The target is a NifB/NifX family molybdenum-iron cluster-binding protein from an unclassified Butyrivibrio.

Target sequence: MSYLIAVATSDGEIIDTHFGHADSFLILEVDEDGNYEEIEERDVRSACGGGEDCVRCSGSIMNDVAENLKDVDFVLCARSGPHAEEVLRRYGIAILDVIMPIDKAVPKIHKFRERYRTNVLI

Starting nanobody, numbered sequentially like the target: QVQLQESGGGLVQAGGSLRLSCAASGSISIIYLAGWYRQAPGKEREFVAGIISDGTTYYADSVKGRFTISRDNAKNTVYLQMNSLKPEDTAVYYCAVHDFQVNIPVRLWDFFMDYWGQGTQVTVSS

Co-folded model of the target and the binder:
Amino acid sequence: MSYLIAVATSDGEIIDTHFGHADSFLILEVDEDGNYEEIEERDVRSACGGGEDCVRCSGSIMNDVAENLKDVDFVLCARSGPHAEEVLRRYGIAILDVIMPIDKAVPKIHKFRERYRTNVLI
Amino acid sequence: QVQLQESGGGLVQAGGSLRLSCAASGSISIIYLAGWYRQAPGKEREFVAGIISDGTTYYADSVKGRFTISRDNAKNTVYLQMNSLKPEDTAVYYCAVHDFQVNIPVRLWDFFMDYWGQGTQVTVSS
Repeated sequence: MSYLIAVATSDGEIIDTHFGHADSFLILEVDEDGNYEEIEERDVRSACGGGEDCVRCSGSIMNDVAENLKDVDFVLCARSGPHAEEVLRRYGIAILDVIMPIDKAVPKIHKFRERYRTNVLI
Repeated sequence: QVQLQESGGGLVQAGGSLRLSCAASGSISIIYLAGWYRQAPGKEREFVAGIISDGTTYYADSVKGRFTISRDNAKNTVYLQMNSLKPEDTAVYYCAVHDFQVNIPVRLWDFFMDYWGQGTQVTVSS
């Protein structure tokens, strides 16, 4: 009944890191009531090389990151791109580009998940 | 604390026009997303129009071509110009804003709108 959110963050408080530049993700476990705990920090290889625009990204590393996160329902990062979104979608992972505090983002994701699951039952 | 004040609602005949305004005040540094939603009696609140800080706009199919959303950053104000009004446009109109940078589909905006106005009534008589 709980679910996992992976967050790309440099300080553990603000979602501020590009998906492809992240070398770790903070993993949150969210319960049925929308309360959450930080349960681990997962190391990954950064999929994108130098530069802020992330023009050169390794598709094989991006697939490895998605495989590492395959138990996660949501990824929150500052920026991703259509390739990252496509790769994660194949694993059933939703990715959202947001730059905001984690503690403000998680309740919004929880509300979305609750409504989306209800609509699926129709 | 952020406060949103809608104005410009009222009674108008079909085919007429109204301009809604939404002024933001308080401790908001930037309006990143702004949207107009409406709720008719007995119906769910629905998206009408939205605008991002870069000026990109979005419209519900039912209002496209008739309504225009705009913003004045200097006044922290968002506008909805409503032309060719129909009786089915009758509803309470709410403005809503979000003050963080996000790049999300419009269908998710209502989950992110932290600040909502109290609403202004628009009534279109036939």

All structures and binding effects here are computational predictions, and none was measured.

## Step 1: Q101N

Q101N shortens a side chain in the binder's CDR3 loop. Q101 rests against target I99 and forms a backbone-to-backbone hydrogen bond with it.

Set against the starting design, the first reference, the variant is indistinguishable in predicted binding. N101 keeps both interactions, probably because the hydrogen bond does not depend on side-chain length. The reference stays.

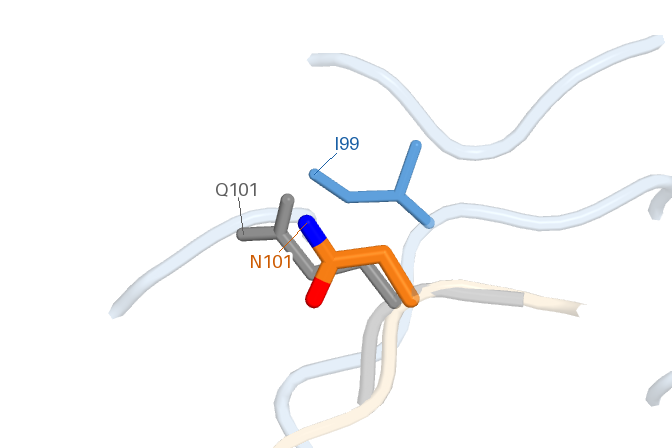
Q101N beside target I99, with the old side chain gray, the new one orange and target residues blue. Throughout, dashed lines are the polar contacts of just the one model drawn; the text goes by what most predictions agree on, which may be fewer bonds.

## Step 2: N103T and I104T

Binder N103 shares a backbone hydrogen bond with target D97, while I104 grazes the target strand from L96 to V98. Both become threonine.

These swaps would seem to leave predicted affinity far lower, and they are dropped. No reliable bound arrangement emerges, so neither can be blamed individually.

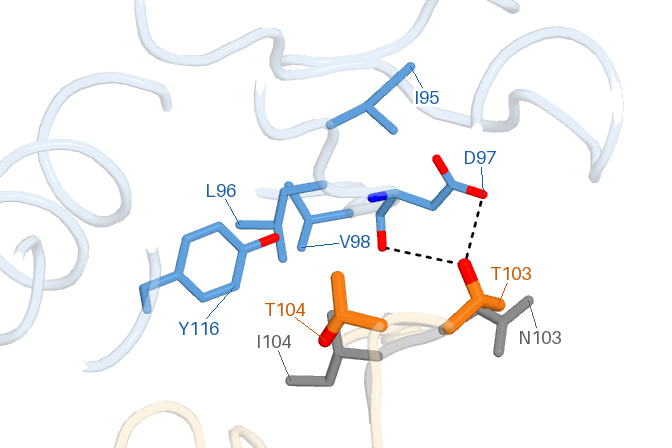
N103T and I104T near target L96, D97 and V98.

## Step 3: D110E and F112Y

D110E lengthens the binder's salt-bridge partner for target R115. F112Y adds a hydroxyl to a binder ring lying against target L96, V98, M100 and K108.

The variant is expected to be much less able to bind, and is discarded without a dependable model of its complex. A hydroxyl may be unwelcome among these mostly nonpolar neighbors, although D110E could also contribute.

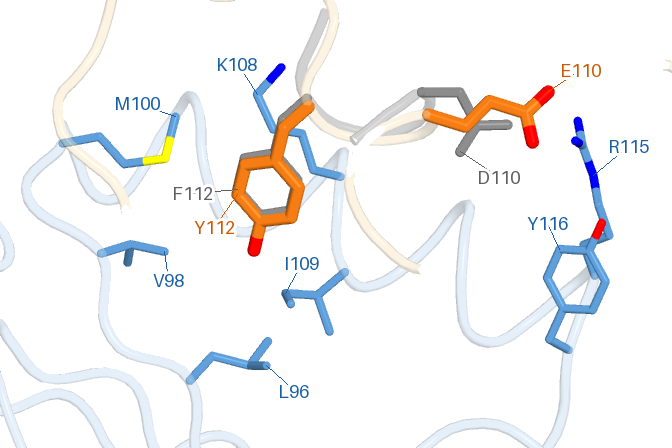
D110E and F112Y with target L96, V98, M100, K108 and R115.

## Step 4: I104H and F111I

I104H makes a lightly touching binder residue more polar. F111I removes the binder ring that meets target K111, F112 and R115.

Against the reference, predicted binding is far inferior, and neither swap is kept. The binder's placement is uncertain, though a short, branched isoleucine might cover those long side chains poorly.

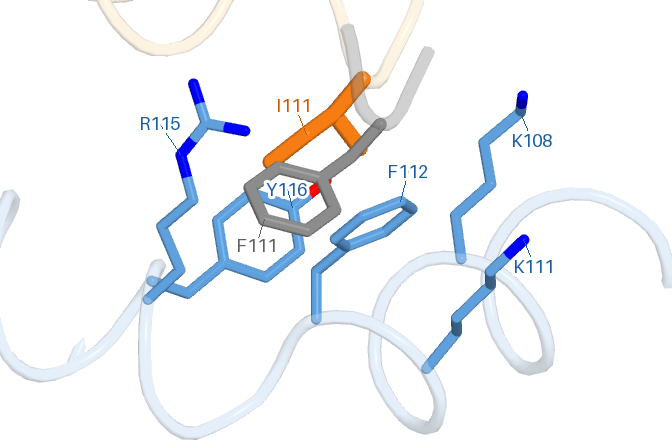
F111I near target K111, F112 and R115.

## Step 5: F100L and F112S

Two binder rings are replaced: F100, which contacts target M100, P101 and K104, and F112, which lies on the target's L96, V98, M100 and K108.

Computed affinity appears to fall sharply, so the reference stands. No convincing complex forms, plausibly because both rings flanking target M100 disappear together.

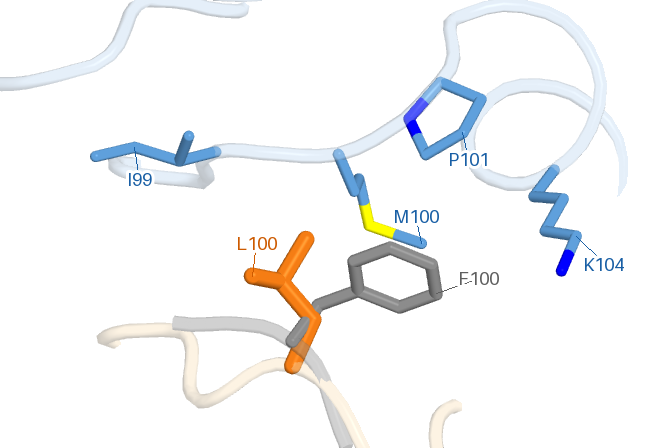
F100L, laid onto the reference pose, near target M100, P101 and K104.

## Step 6: V102P and L108I

Binder V102 touches target V98, and binder L108 touches target F112. The swaps introduce a proline and move a side-chain branch toward the backbone.

The pair is predicted to leave the binder far less able to bind, and is set aside. There is no trustworthy pose, but proline could distort the stretch between the hydrogen-bonded binder residues 101 and 103.

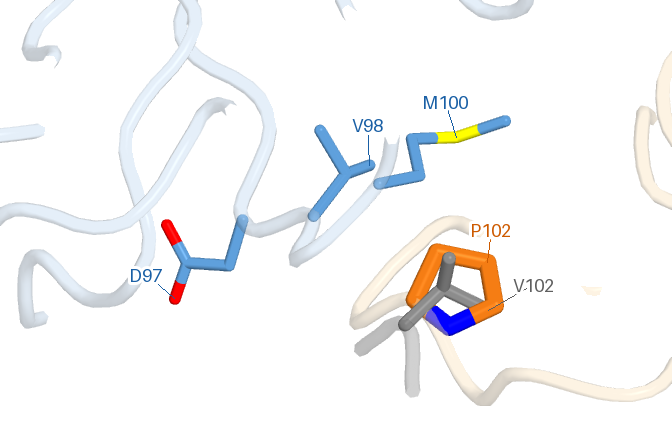
V102P, laid onto the reference pose, beside target D97, V98 and M100.

## Step 7: Q101Y and D110I

Q101Y places an aromatic ring on the binder residue that contacts target I99. D110I removes the charge paired with target R115.

The variant proves superior in predicted binding and becomes the reference. Y101 retains the contact and backbone bond with target I99 and also reaches V98. I110 makes no lasting contact, but binder framework residue E44 now pairs with target R115. Broader packing and the replacement salt bridge may both help; the swaps' shares cannot be separated.

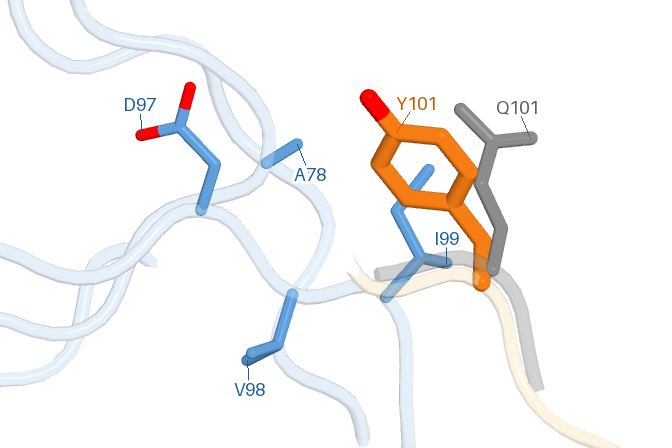
Q101Y beside target D97, V98 and I99.

## Step 8: L108S

L108S exchanges the binder leucine resting on target F112 for a small polar residue.

This would seem to leave predicted affinity about where it was, and the reference keeps leucine. S108 only brushes target F112, while binder Y101 gains contact with target D97. Either leucine contributes little or the new contact compensates.

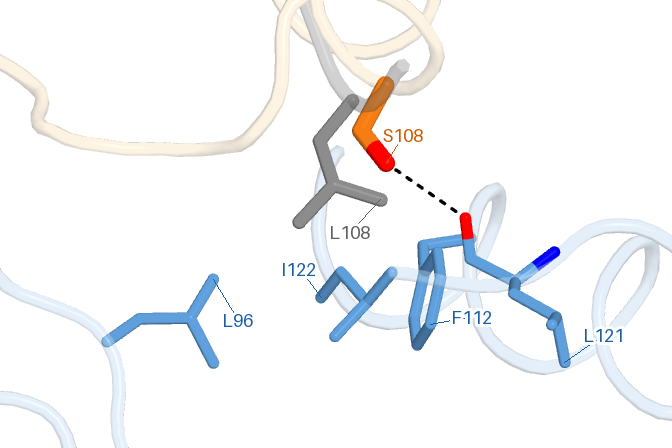
L108S near target L96, F112 and L121.

## Step 9: L108F and F112D

L108F enlarges the binder residue facing target F112. F112D puts a charge where the binder's ring now meets target V98, M100 and K108.

The variant is modelled as much less able to bind and is not retained. Its pose is unresolved. Burying a carboxylate is a likely cost, so this says little about L108F alone.

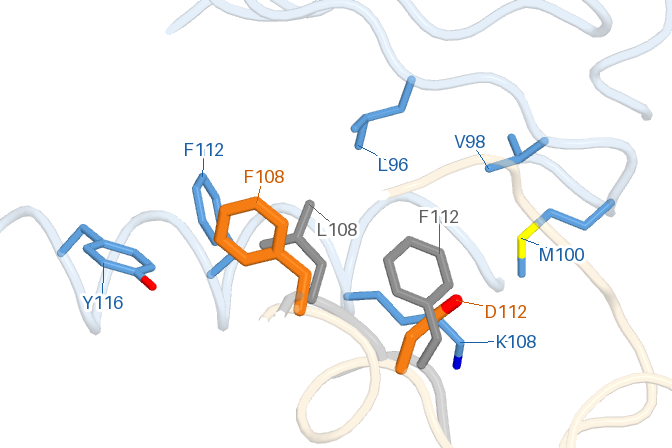
L108F and F112D, laid onto the reference pose, with target V98, M100, K108 and F112.

## Step 10: L108M

L108M gives the binder a longer, unbranched side chain where leucine contacts only target F112.

Compared with the reference, predicted binding is far superior, and M108 is carried forward. It spans target L96, F112 and L121, while binder R107 gains contact with target Y116. Flexible methionine probably fills a hydrophobic patch that leucine and serine leave largely uncovered.

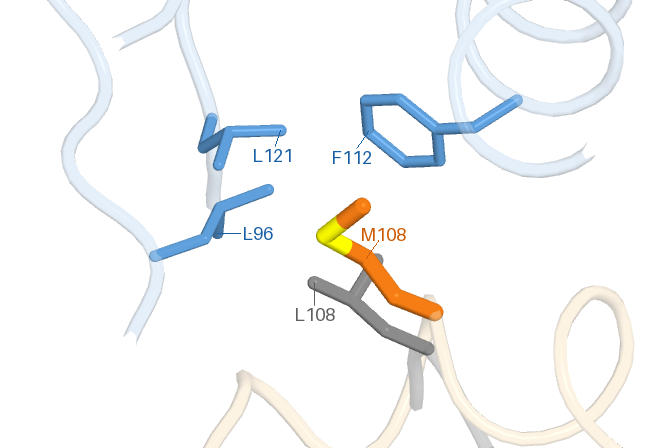
L108M with target L96, F112 and L121.

## Step 11: F112N and D114E

F112N replaces the binder ring now touching target M100 and K108 with an amide. D114E extends the binder's salt-bridge partner for that same lysine.

Modelled affinity comes out far lower, and both swaps are dropped. The binder sits differently, with N112 against target F112 and E114 paired with target K111. The original contacts may have helped hold the loop in register.

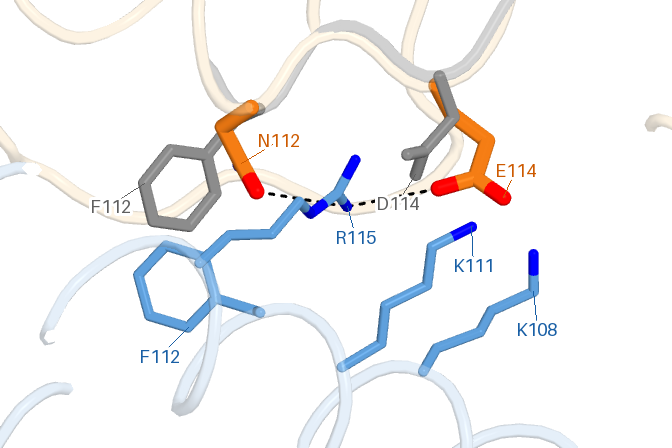
F112N and D114E, with the old binder laid onto the new pose, near target K108, K111 and F112.

## Step 12: I104L and F112L

Binder I104 now rests on target L96, and binder F112 on target M100 and K108. Both become leucine, preserving their hydrophobic character.

The variant is expected to be far less able to bind, yields no credible pose and is discarded. Every replacement of binder F112 has accompanied a large loss, suggesting that its shape matters, though none was tested alone.

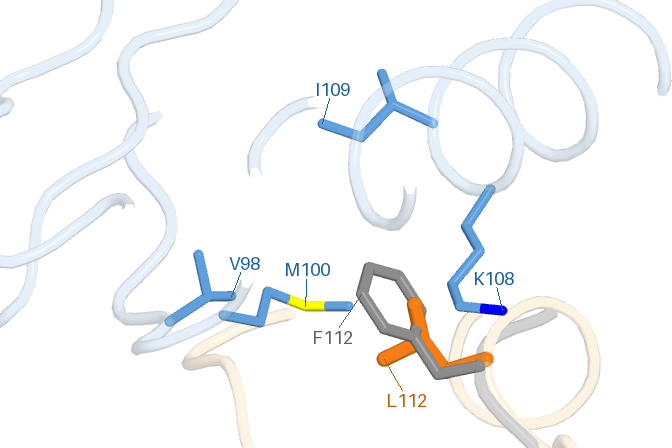
F112L, laid onto the reference pose, near target M100 and K108.

## Step 13: R107I and F111M

R107I removes a binder charge lying against target F112 and Y116. F111M replaces the binder ring contacting target K111, F112, R115 and Y116.

Predicted binding is indistinguishable from that of the reference, which stays. I107 keeps both contacts, and M111 loses only Y116. Neither the charge nor the ring seems essential, although opposing effects could cancel.

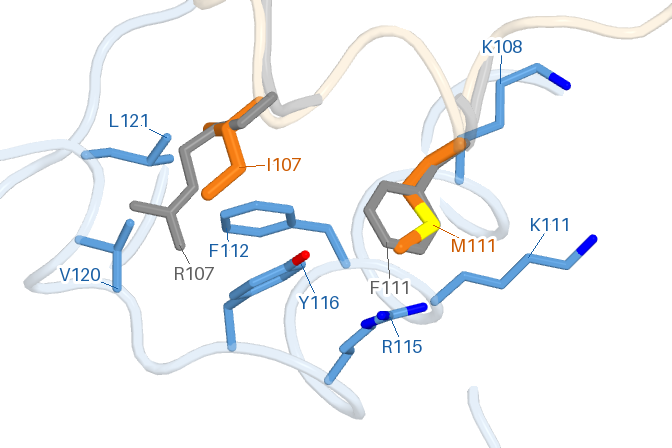
R107I and F111M with target K111, F112, R115 and Y116.

## Step 14: H98L and R107L

Binder H98 lightly touches target M100 and K108, while R107 lies on target F112 and Y116. Both become leucine.

The swaps would seem to leave predicted affinity higher, making this the reference. L98 remains marginal, but L107 adds target V120 to its contacts. Binder F112 gains contact with target I109 and a hydrogen bond involving backbone with K108, while Y101 loses target V98. Wider nonpolar coverage by L107 is a plausible cause, though H98L may contribute.

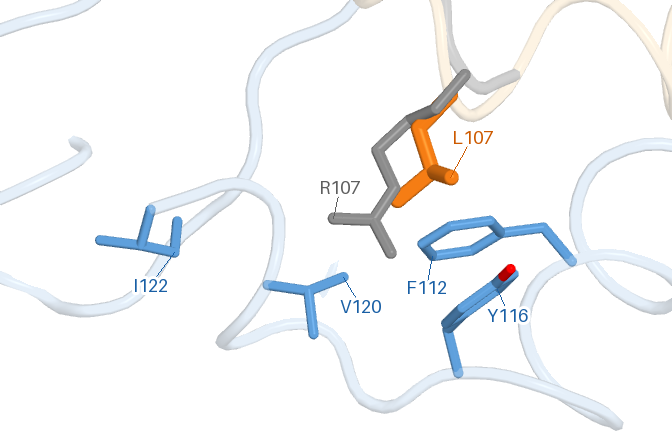
R107L with target F112, Y116 and V120.

## Step 15: P105Y and M108V

P105Y replaces the binder proline touching target L121. M108V shortens the binder side chain spanning target L96, F112 and L121.

The variant is predicted to be less able to bind, so the reference holds. Y105 finds no stable partner, V108 reaches only target F112, and binder L107 loses its contacts, although binder F112 regains target L96. Lost reach and an altered loop shape may both be responsible.

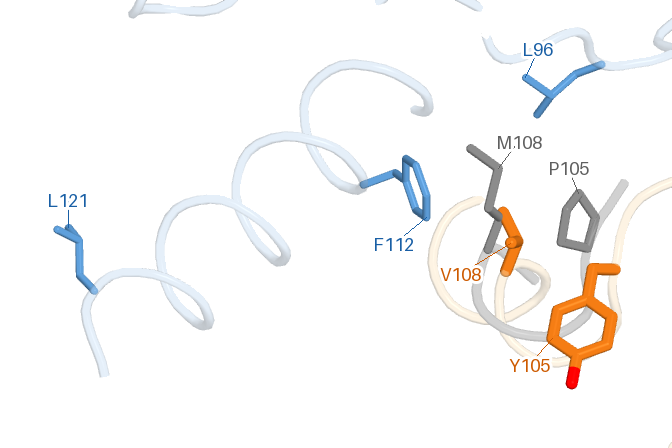
P105Y and M108V near target L96, F112 and L121.

## The resulting design

The best design comes from step 14 and carries H98L, Q101Y, R107L, L108M and D110I. Its interface is confidently modelled, and its predicted binding far exceeds that of the start.

Final sequence: QVQLQESGGGLVQAGGSLRLSCAASGSISIIYLAGWYRQAPGKEREFVAGIISDGTTYYADSVKGRFTISRDNAKNTVYLQMNSLKPEDTAVYYCAVLDFYVNIPVLMWIFFMDYWGQGTQVTVSS

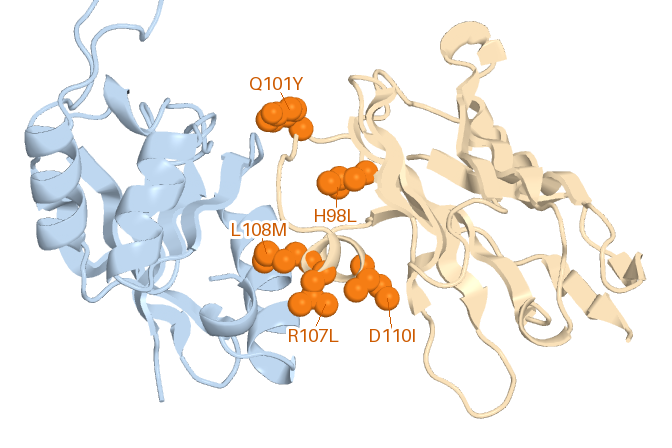
The final complex, with the target pale blue, the binder pale orange and the changed side chains as orange spheres.

## What this target wants

The predictions favor a CDR3 that pairs its backbone, at positions 101 and 103, with target I99 and D97, and covers the neighboring surface with nonpolar side chains. Binder F100 and F112 flank target M100, while V102, I104 and P105 meet target V98, L96 and L121.

The clearest preference is for a long, flexible, hydrophobic residue at binder position 108, where methionine reaches target L96, F112 and L121. With less certainty, the models favor tyrosine at binder 101, leucine at 107 and a large nonpolar residue at 111. Acidic binder residues E44 and D114 complement target R115 and K108, while D110 appears dispensable.

The predictions argue most consistently against replacing binder F112, and also caution against disturbing positions 102 to 105, though all of that evidence comes from paired swaps.